Designing a nanobody against ribosomal protein bL21

The target is large ribosomal subunit protein bL21, from the Parcubacteria group: MDFAIIQTYGKQYTVAEGDVIKLSVRMEENSKTMNFDEVLLVHKDGKTVVGKPFISNASVAGEVVDQGRDRKIIIFKYKPKKRYRVTRGHRQDFARVKIGKITA

The starting binder is a nanobody of 119 residues: QVQLQESGGGLVQSGGSLRLSCAASRNISSFVLMGWYRQAPGNQRELVASILSDGSTVYVDSVKGRFTISRDIAENTVYLQMNSLNPEDTAVYYCKGIERRRGEWNEYWGKGTQVTVSS

The two are predicted to dock like this:
Amino acid sequence: MDFAIIQTYGKQYTVAEGDVIKLSVRMEENSKTMNFDEVLLVHKDGKTVVGKPFISNASVAGEVVDQGRDRKIIIFKYKPKKRYRVTRGHRQDFARVKIGKITA
Amino acid sequence: QVQLQESGGGLVQSGGSLRLSCAASRNISSFVLMGWYRQAPGNQRELVASILSDGSTVYVDSVKGRFTISRDIAENTVYLQMNSLNPEDTAVYYCKGIERRRGEWNEYWGKGTQVTVSS
Repeated sequence: MDFAIIQTYGKQYTVAEGDVIKLSVRMEENSKTMNFDEVLLVHKDGKTVVGKPFISNASVAGEVVDQGRDRKIIIFKYKPKKRYRVTRGHRQDFARVKIGKITA
Repeated sequence: QVQLQESGGGLVQSGGSLRLSCAASRNISSFVLMGWYRQAPGNQRELVASILSDGSTVYVDSVKGRFTISRDIAENTVYLQMNSLNPEDTAVYYCKGIERRRGEWNEYWGKGTQVTVSS
């Protein structure tokens, strides 16, 4: 099967066409597409190419299929010497991207 | 779950050879890709060599002609034969396996084995 290893927003993903990946990113309101050009490895049509660190002229297409903000993440701190507790909510923007054509 | 265990690292003189082994706890023929990565102090972990399910291999340029990746499906083991070693090959070497099950990618790493090449 064809697949690629891409790097985006500091993380690596192994992807095949039709996969959906979740990215911790804020997208512009009208964004419907992404293009991943930091491609570390492509296996396509029985051939495998590896980058140095990225493959020249390789790309992976993406379609934004969902976006929003994750549920609140509560960060708890306890400081015994000061006898107080700190609870903090943190929300993270996300996008789900359907992987399309792998070009190498 | 799959466990990968590296062995064969050690200290070797420049120009020498080592053979690394990566034993898997399960049948490796189901892996889409297995490979070797390395990480020197202060650097990011980098690909060295990969072997795919069809037996085809790829190498980064810095090791071509010196390193050979191979596998023994009956022993569930992947090997890295390292020849003509130089001090720049000093790193922790990690075994990696990638499989696709039920439409999902599963990625497994070994704990690493140290390779030190003295001048």

The site is a patch of target strands and neighboring loops. Binder Val32, Leu33, Leu52 and Trp105 gather around target Phe3, while binder Leu47 and Val58 rest on target Val50 and Thr48, respectively. Binder Asp61 forms a salt bridge with target Lys52, and binder Arg100 with target Asp19. Numbering runs sequentially along each chain and follows no antibody scheme.

All structures and binding outcomes here are computed predictions, not laboratory measurements. Each round makes replacements in the working design, the best binder so far, and is judged against it.

Round 1 changes binder Ser56 to Arg and Tyr59 to Phe in CDR2, and Ile98 to Pro in CDR3. The old residues only graze the target: Ser56 at Thr48, Tyr59 at Val50, and Ile98 at Ile5 and Thr14. Is the variant a weaker or stronger partner?

Result: Weaker, the prediction suggests. No reliable pose emerges. A long cation at 56 or a backbone-constraining proline at 98 could be responsible, but their effects cannot be separated.

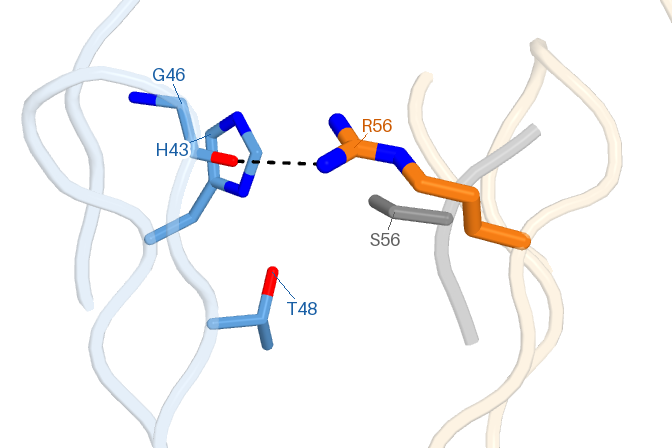
Ser56 to Arg near target His43, Gly46 and Thr48, with the old side chain gray, the new one orange and target residues blue. Dashes in these pictures mark polar contacts in a single prediction; only those that persist from model to model count as bonds in the text.

Round 2 changes binder Asp54, a CDR2 residue that brushes target His43, to Tyr. Does this help or hurt?

Result: It hurts predicted binding badly, and the binder's placement becomes uncertain. A short acid may suit the neighboring histidine better than a bulky ring does.

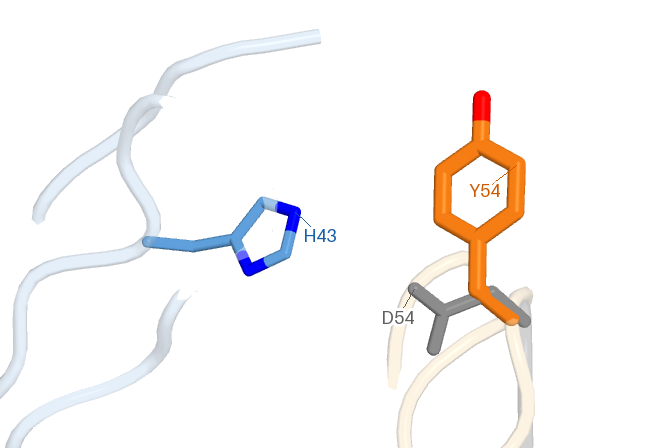
Asp54 to Tyr beside target His43, with the variant laid onto the earlier pose.

Round 3 changes binder Ser50 to Ile, Leu52 to Gly and Ser56 to Thr, all in CDR2. Leu52 lies against target Phe3, His43 and Thr48, while Ser50 skims target Leu41 and Ser56 skims target Thr48. Would this variant bind less well?

Result: No, it is predicted to bind about as well. Gly52 has no lasting contact, but Ile50 meets target Thr48 and Thr56 hydrogen-bonds to the backbone of target Gly46. Gains and losses may cancel.

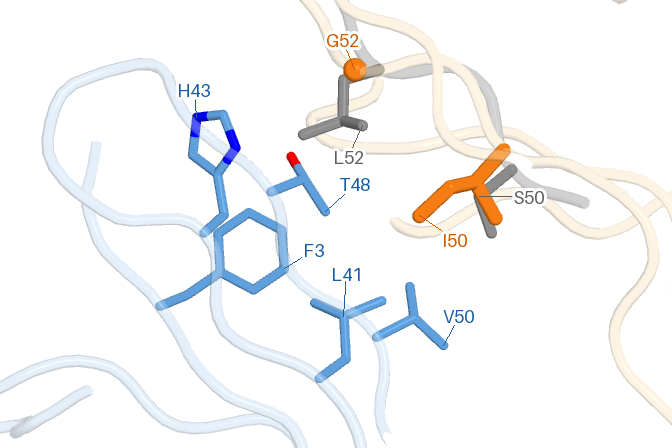
Leu52 to Gly and Ser50 to Ile near target Phe3, Leu41, His43 and Thr48.

Round 4 changes binder Val58, which rests on target Thr48 from CDR2, to Tyr. Is the verdict tighter, looser or the same?

Result: Much looser, as modelled, with no dependable pose. The ring probably needs more room than the target strand leaves.

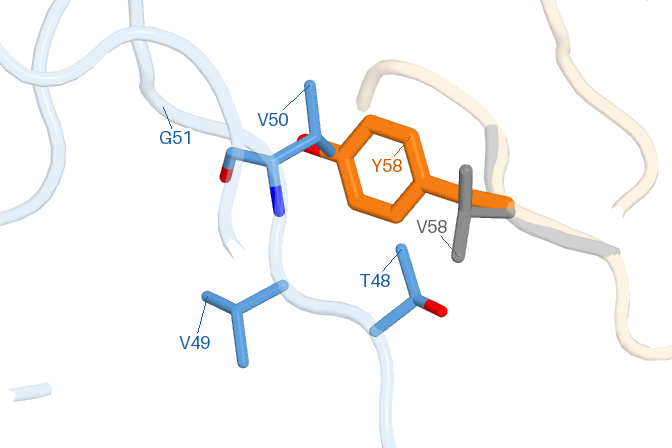
Val58 to Tyr near target Thr48 and Val50, with the variant laid onto the earlier pose.

Round 5 changes binder Arg100 to Ala. This CDR3 arginine touches target Met1 and pairs with target Asp19. How does the replacement change affinity?

Result: It probably leaves predicted affinity about unchanged. The binder adopts a different pose, with Ala100 against target Phe3. The salt bridge seems dispensable, though the new pose clouds the comparison.

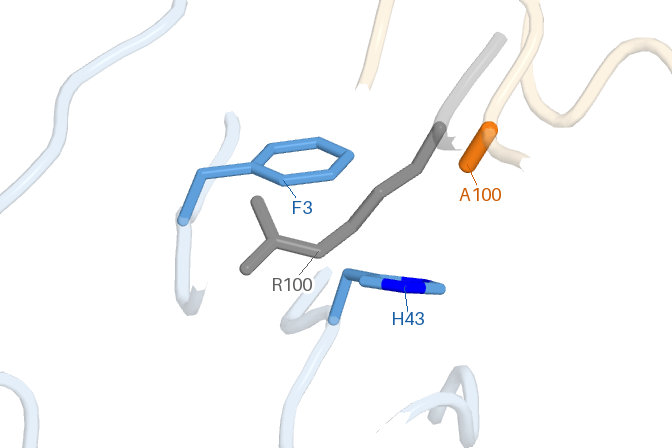
Arg100 to Ala near target Phe3 and His43, with the old binder laid onto the new pose.

Round 6 changes binder Ser29 to Asp in CDR1, Ser56 to Arg, and Arg101 to Gly in CDR3. Ser56 grazes target Thr48, and the others make no persistent contact. Is this a weaker or stronger partner?

Result: Far weaker, by prediction, and no clear pose is found. Arg56 recurs from round 1, which makes it a suspect, although it again has company.

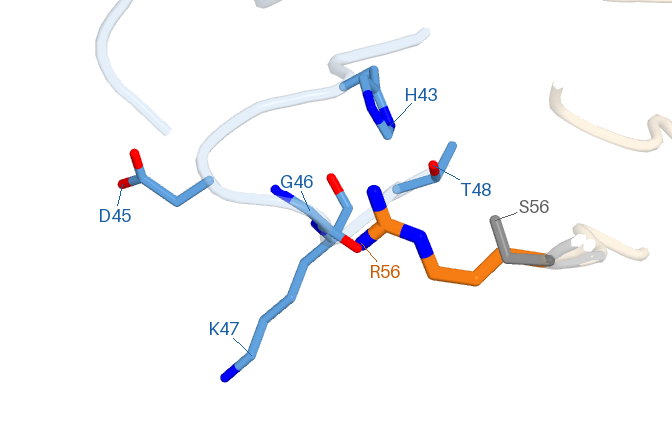
Ser56 to Arg near target His43, Gly46 and Thr48, with the variant laid onto the earlier pose.

Round 7 changes binder Ser29 to Asp, Val58 to Phe, and Glu104 to Ser in CDR3. Only Val58 keeps steady contact with the target, at Thr48. Do these help or hurt?

Result: They hurt computed binding greatly and leave the pose unresolved. Crowding by a ring at 58 would fit round 4, but the other replacements may contribute.

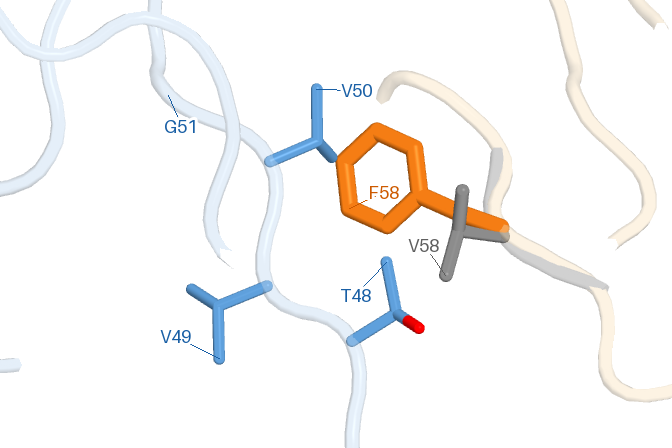
Val58 to Phe near target Thr48 and Val50, with the variant laid onto the earlier pose.

Round 8 changes binder Leu33 to Asn. This CDR1 leucine nestles against target Phe3 and Leu41. Would the variant bind less well?

Result: Yes, it is expected to bind far less well, and it finds no convincing placement. A polar amide likely gives up hydrogen bonds to water that these nonpolar neighbors cannot replace.

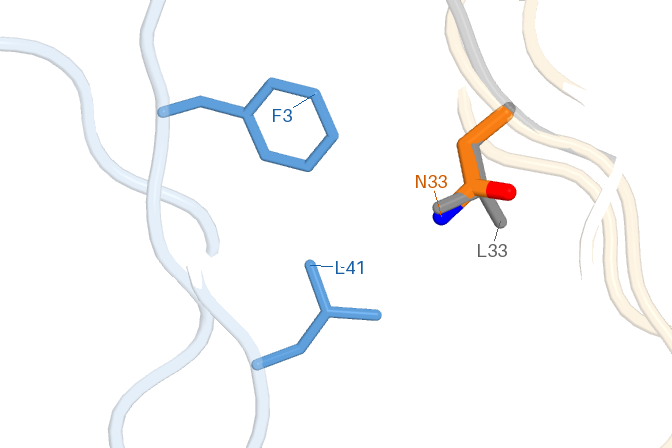
Leu33 to Asn beside target Phe3 and Leu41.

Round 9 changes binder Ser56, in light contact with target Thr48, to Tyr. Is binding tighter, looser or the same?

Result: Looser, in the prediction, with an uncertain pose. Tyrosine keeps a hydroxyl, but its rigid ring may fit poorly here.

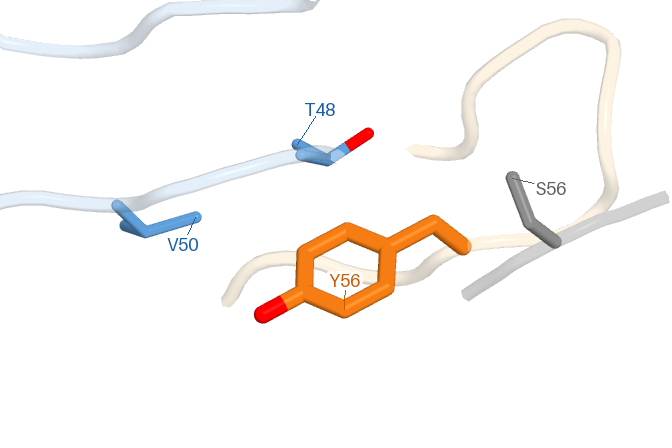
Ser56 to Tyr near target Thr48 and Val50.

Round 10 changes binder Leu52 to Arg, Val58 to Tyr and Trp105 to Thr. Leu52 touches target Phe3, His43 and Thr48, and Val58 shares that threonine. Trp105, in CDR3, covers target Phe3, Thr14 and Val15 and hydrogen-bonds to target Asp19 and the Thr14 backbone. What happens to affinity?

Result: Predicted affinity falls steeply, and no trustworthy pose remains. Adding charge near target Phe3 and removing the broad indole both look costly, but Tyr58 alone already causes a large loss.

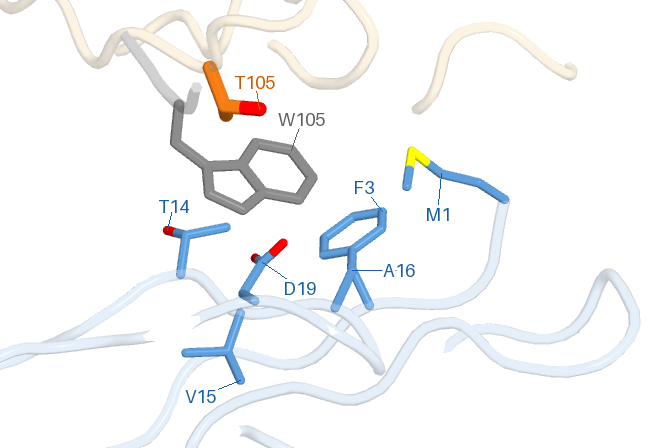
Trp105 to Thr near target Phe3, Thr14, Val15 and Asp19, with the variant laid onto the earlier pose.

Round 11 changes binder Ile98, which just reaches target Ile5 and Thr14, to Phe. Is the variant a weaker or stronger partner?

Result: Much weaker, as computed, without a settled pose. A light contact need not mean spare room, and the ring may crowd the interface or disturb CDR3.

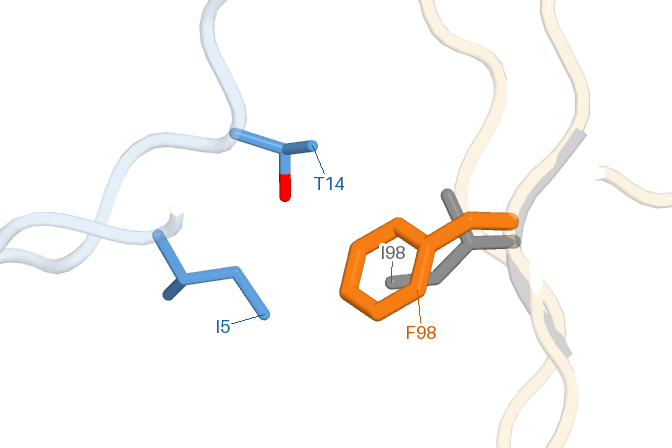
Ile98 to Phe beside target Ile5 and Thr14.

Round 12 changes binder Ser56, still only brushing target Thr48, to Gln. Does this help or hurt?

Result: It helps predicted binding, and Gln56 enters the working design. It hydrogen-bonds to the backbone of target Gly46 and Thr48 and to the Thr48 side chain. A flexible, neutral amide can both donate and accept hydrogen bonds, which likely suits this junction of loop and strand.

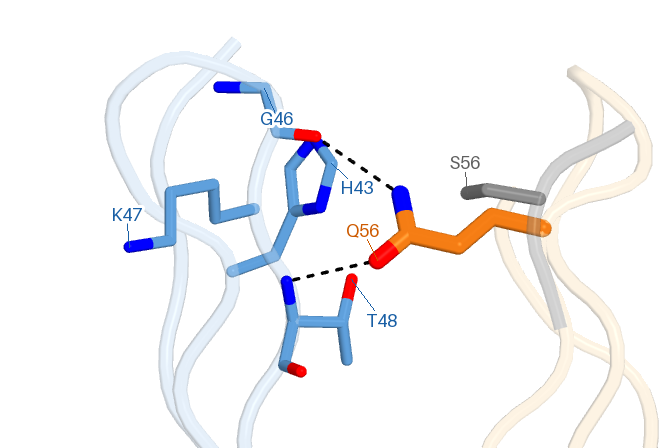
Ser56 to Gln near target His43, Gly46, Lys47 and Thr48.

Round 13 changes binder Leu33, the neighbor of target Phe3 and Leu41, to Thr. Would this bind less well than the working design?

Result: Yes, far less well in the prediction, and the pose is in doubt. Like asparagine, threonine is probably too small and polar for this spot.

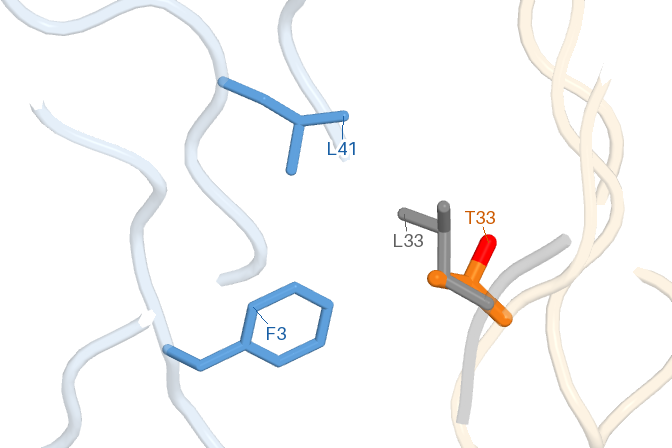
Leu33 to Thr beside target Phe3 and Leu41.

Round 14 changes binder Gln56, with its hydrogen bonds to target Gly46 and Thr48, to Phe. Is the verdict tighter, looser or the same?

Result: Modelled binding is much looser, with no credible pose. The phenyl ring cannot make those bonds and, like tyrosine, may be an awkward shape here.

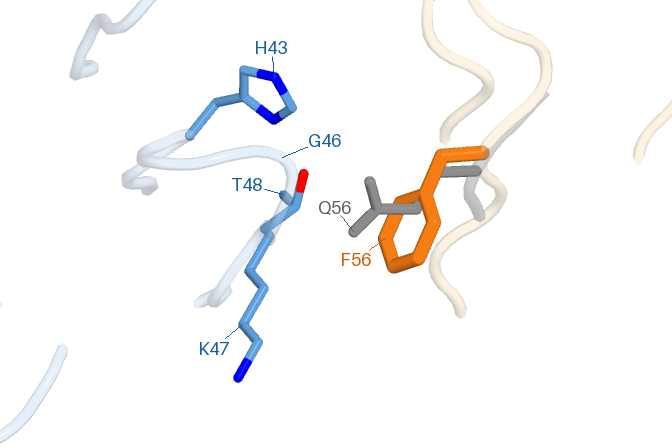
Gln56 to Phe near target His43, Gly46, Lys47 and Thr48.

Round 15 changes binder Leu33, lying against target Phe3 and Leu41, to Ile. How does this change affinity?

Result: It probably raises predicted affinity, and Ile33 is carried forward. Its partners are unchanged, so the contacts do not explain the gain. Isoleucine keeps the nonpolar bulk that asparagine and threonine lack, and its branching may fit better.

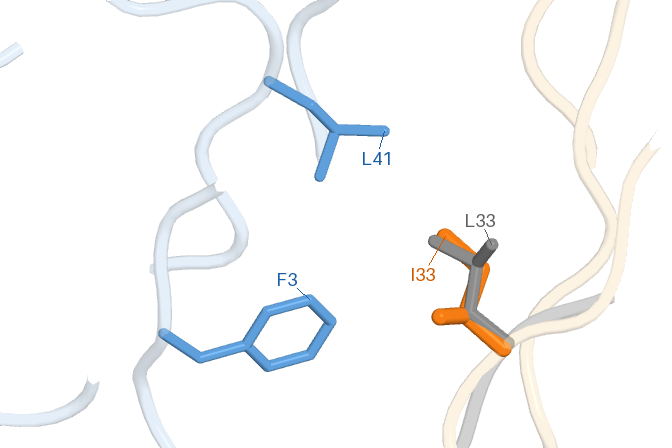
Leu33 to Ile beside target Phe3 and Leu41.

Round 16 changes binder Leu52 to Val, Gln56 to Ser and Val58 to Gly. Leu52 touches target Phe3, His43 and Thr48, Gln56 hydrogen-bonds to target Gly46 and Thr48, and Val58 now spans target Thr48 and Val50. Is this a weaker or stronger partner?

Result: Far stronger, by prediction, and all three join the working design. Val52 keeps leucine's partners, Ser56 makes the hydrogen bonds that glutamine made, and Gly58 only skims the target. Elsewhere, binder Asp54 gains a hydrogen bond to target His43, binder Leu47 reaches target Leu41, and binder Trp105 reaches target Met1. Smaller side chains may let CDR2 settle closer, which would explain why serine now forms bonds it lacked at the start. No single replacement can take the credit.

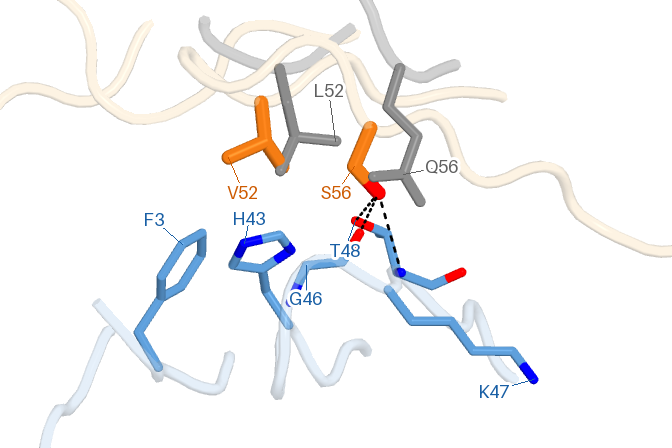
Gln56 to Ser and Leu52 to Val near target Phe3, His43, Gly46 and Thr48.

Round 17 changes binder Gly58, in faint contact with target Thr48 and Val50, to Leu. Does this help or hurt?

Result: It hurts predicted binding severely. Leu58 meets target Val50, but the pose shifts. Binder Ile33 trades target Leu41 for Ile5, and binder Leu47 loses target Leu41 and Val50. Binder Val52 picks up target Leu41 and binder Asp54 bonds to target Thr48, evidently without making up the loss. Bulk at 58 seems to wedge the binder out of place.

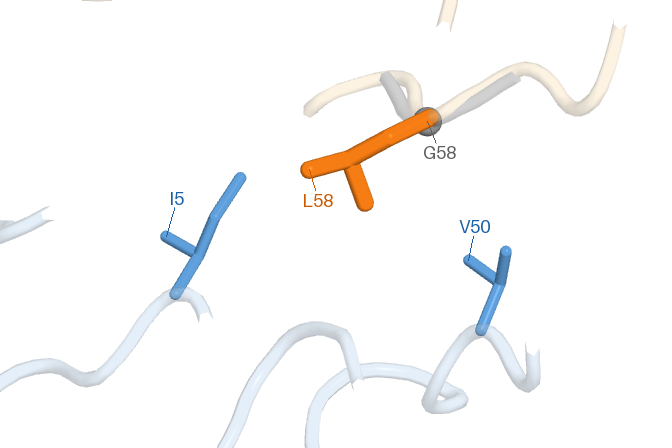
Gly58 to Leu near target Ile5 and Val50, with the old binder laid onto the new pose.

Round 18 changes binder Ile33 to Thr, Ser56 to Val and Tyr59 to Val. Ile33 touches target Phe3 and Leu41, Ser56 hydrogen-bonds to target Gly46 and Thr48, and Tyr59 grazes target Val50. Would this variant bind less well?

Result: Yes, it is expected to bind far less well. Thr33 keeps target Phe3 but loses Leu41, Val56 rests on target Thr48 without hydrogen bonds, and Val59 still grazes target Val50. Binder Asp54 also loses its bond to target His43. Lost packing and lost polar contacts probably both matter, though neither is isolated here.

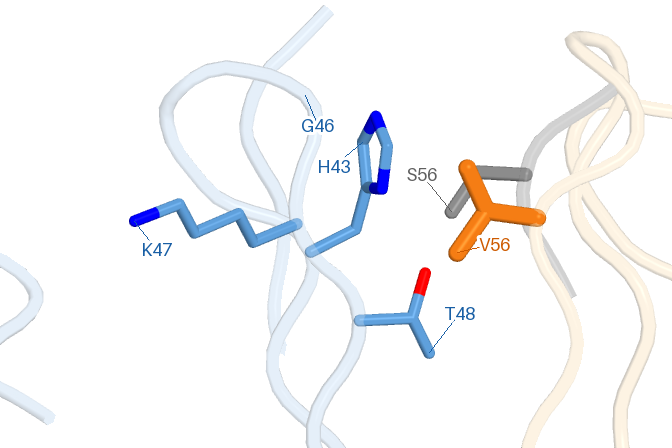
Ser56 to Val near target His43, Gly46, Lys47 and Thr48.

The best design overall comes from round 16: QVQLQESGGGLVQSGGSLRLSCAASRNISSFVIMGWYRQAPGNQRELVASIVSDGSTGYVDSVKGRFTISRDIAENTVYLQMNSLNPEDTAVYYCKGIERRRGEWNEYWGKGTQVTVSS

It differs from the start by Leu33 to Ile, Leu52 to Val and Val58 to Gly, with position 56 back at serine. It is predicted to bind far better than the start, and its interface is modelled with confidence.

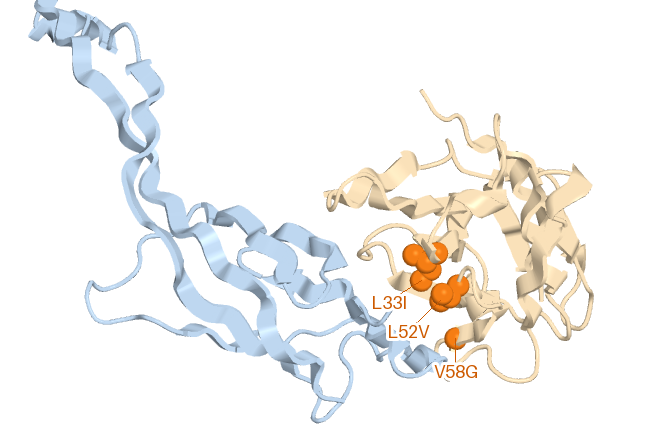
The final complex, with the target pale blue, the binder pale orange and side chains that differ from the start as orange spheres.

The predictions favor a nonpolar cluster around target Phe3 and Leu41, built from binder Val32, Ile33, Leu47 and Val52. Position 33 does best with isoleucine and poorly with small polar residues. Binder Trp105 adds broad contact and hydrogen bonds to target Thr14 and Asp19, though it is never replaced alone. Of the salt bridges, the one from binder Arg100 appears optional, and the one from binder Asp61 is untested.

Along CDR2, the predictions favor a compact surface: aspartate at 54 facing target His43, a neutral hydrogen-bonding residue at 56 for target Gly46 and Thr48, and little or no side chain at 58. Serine at 56 does best in the company of Val52 and Gly58. The replacements to avoid are aromatic rings at binder positions 54, 56, 58 and 98, leucine at 58, and possibly arginine at 56.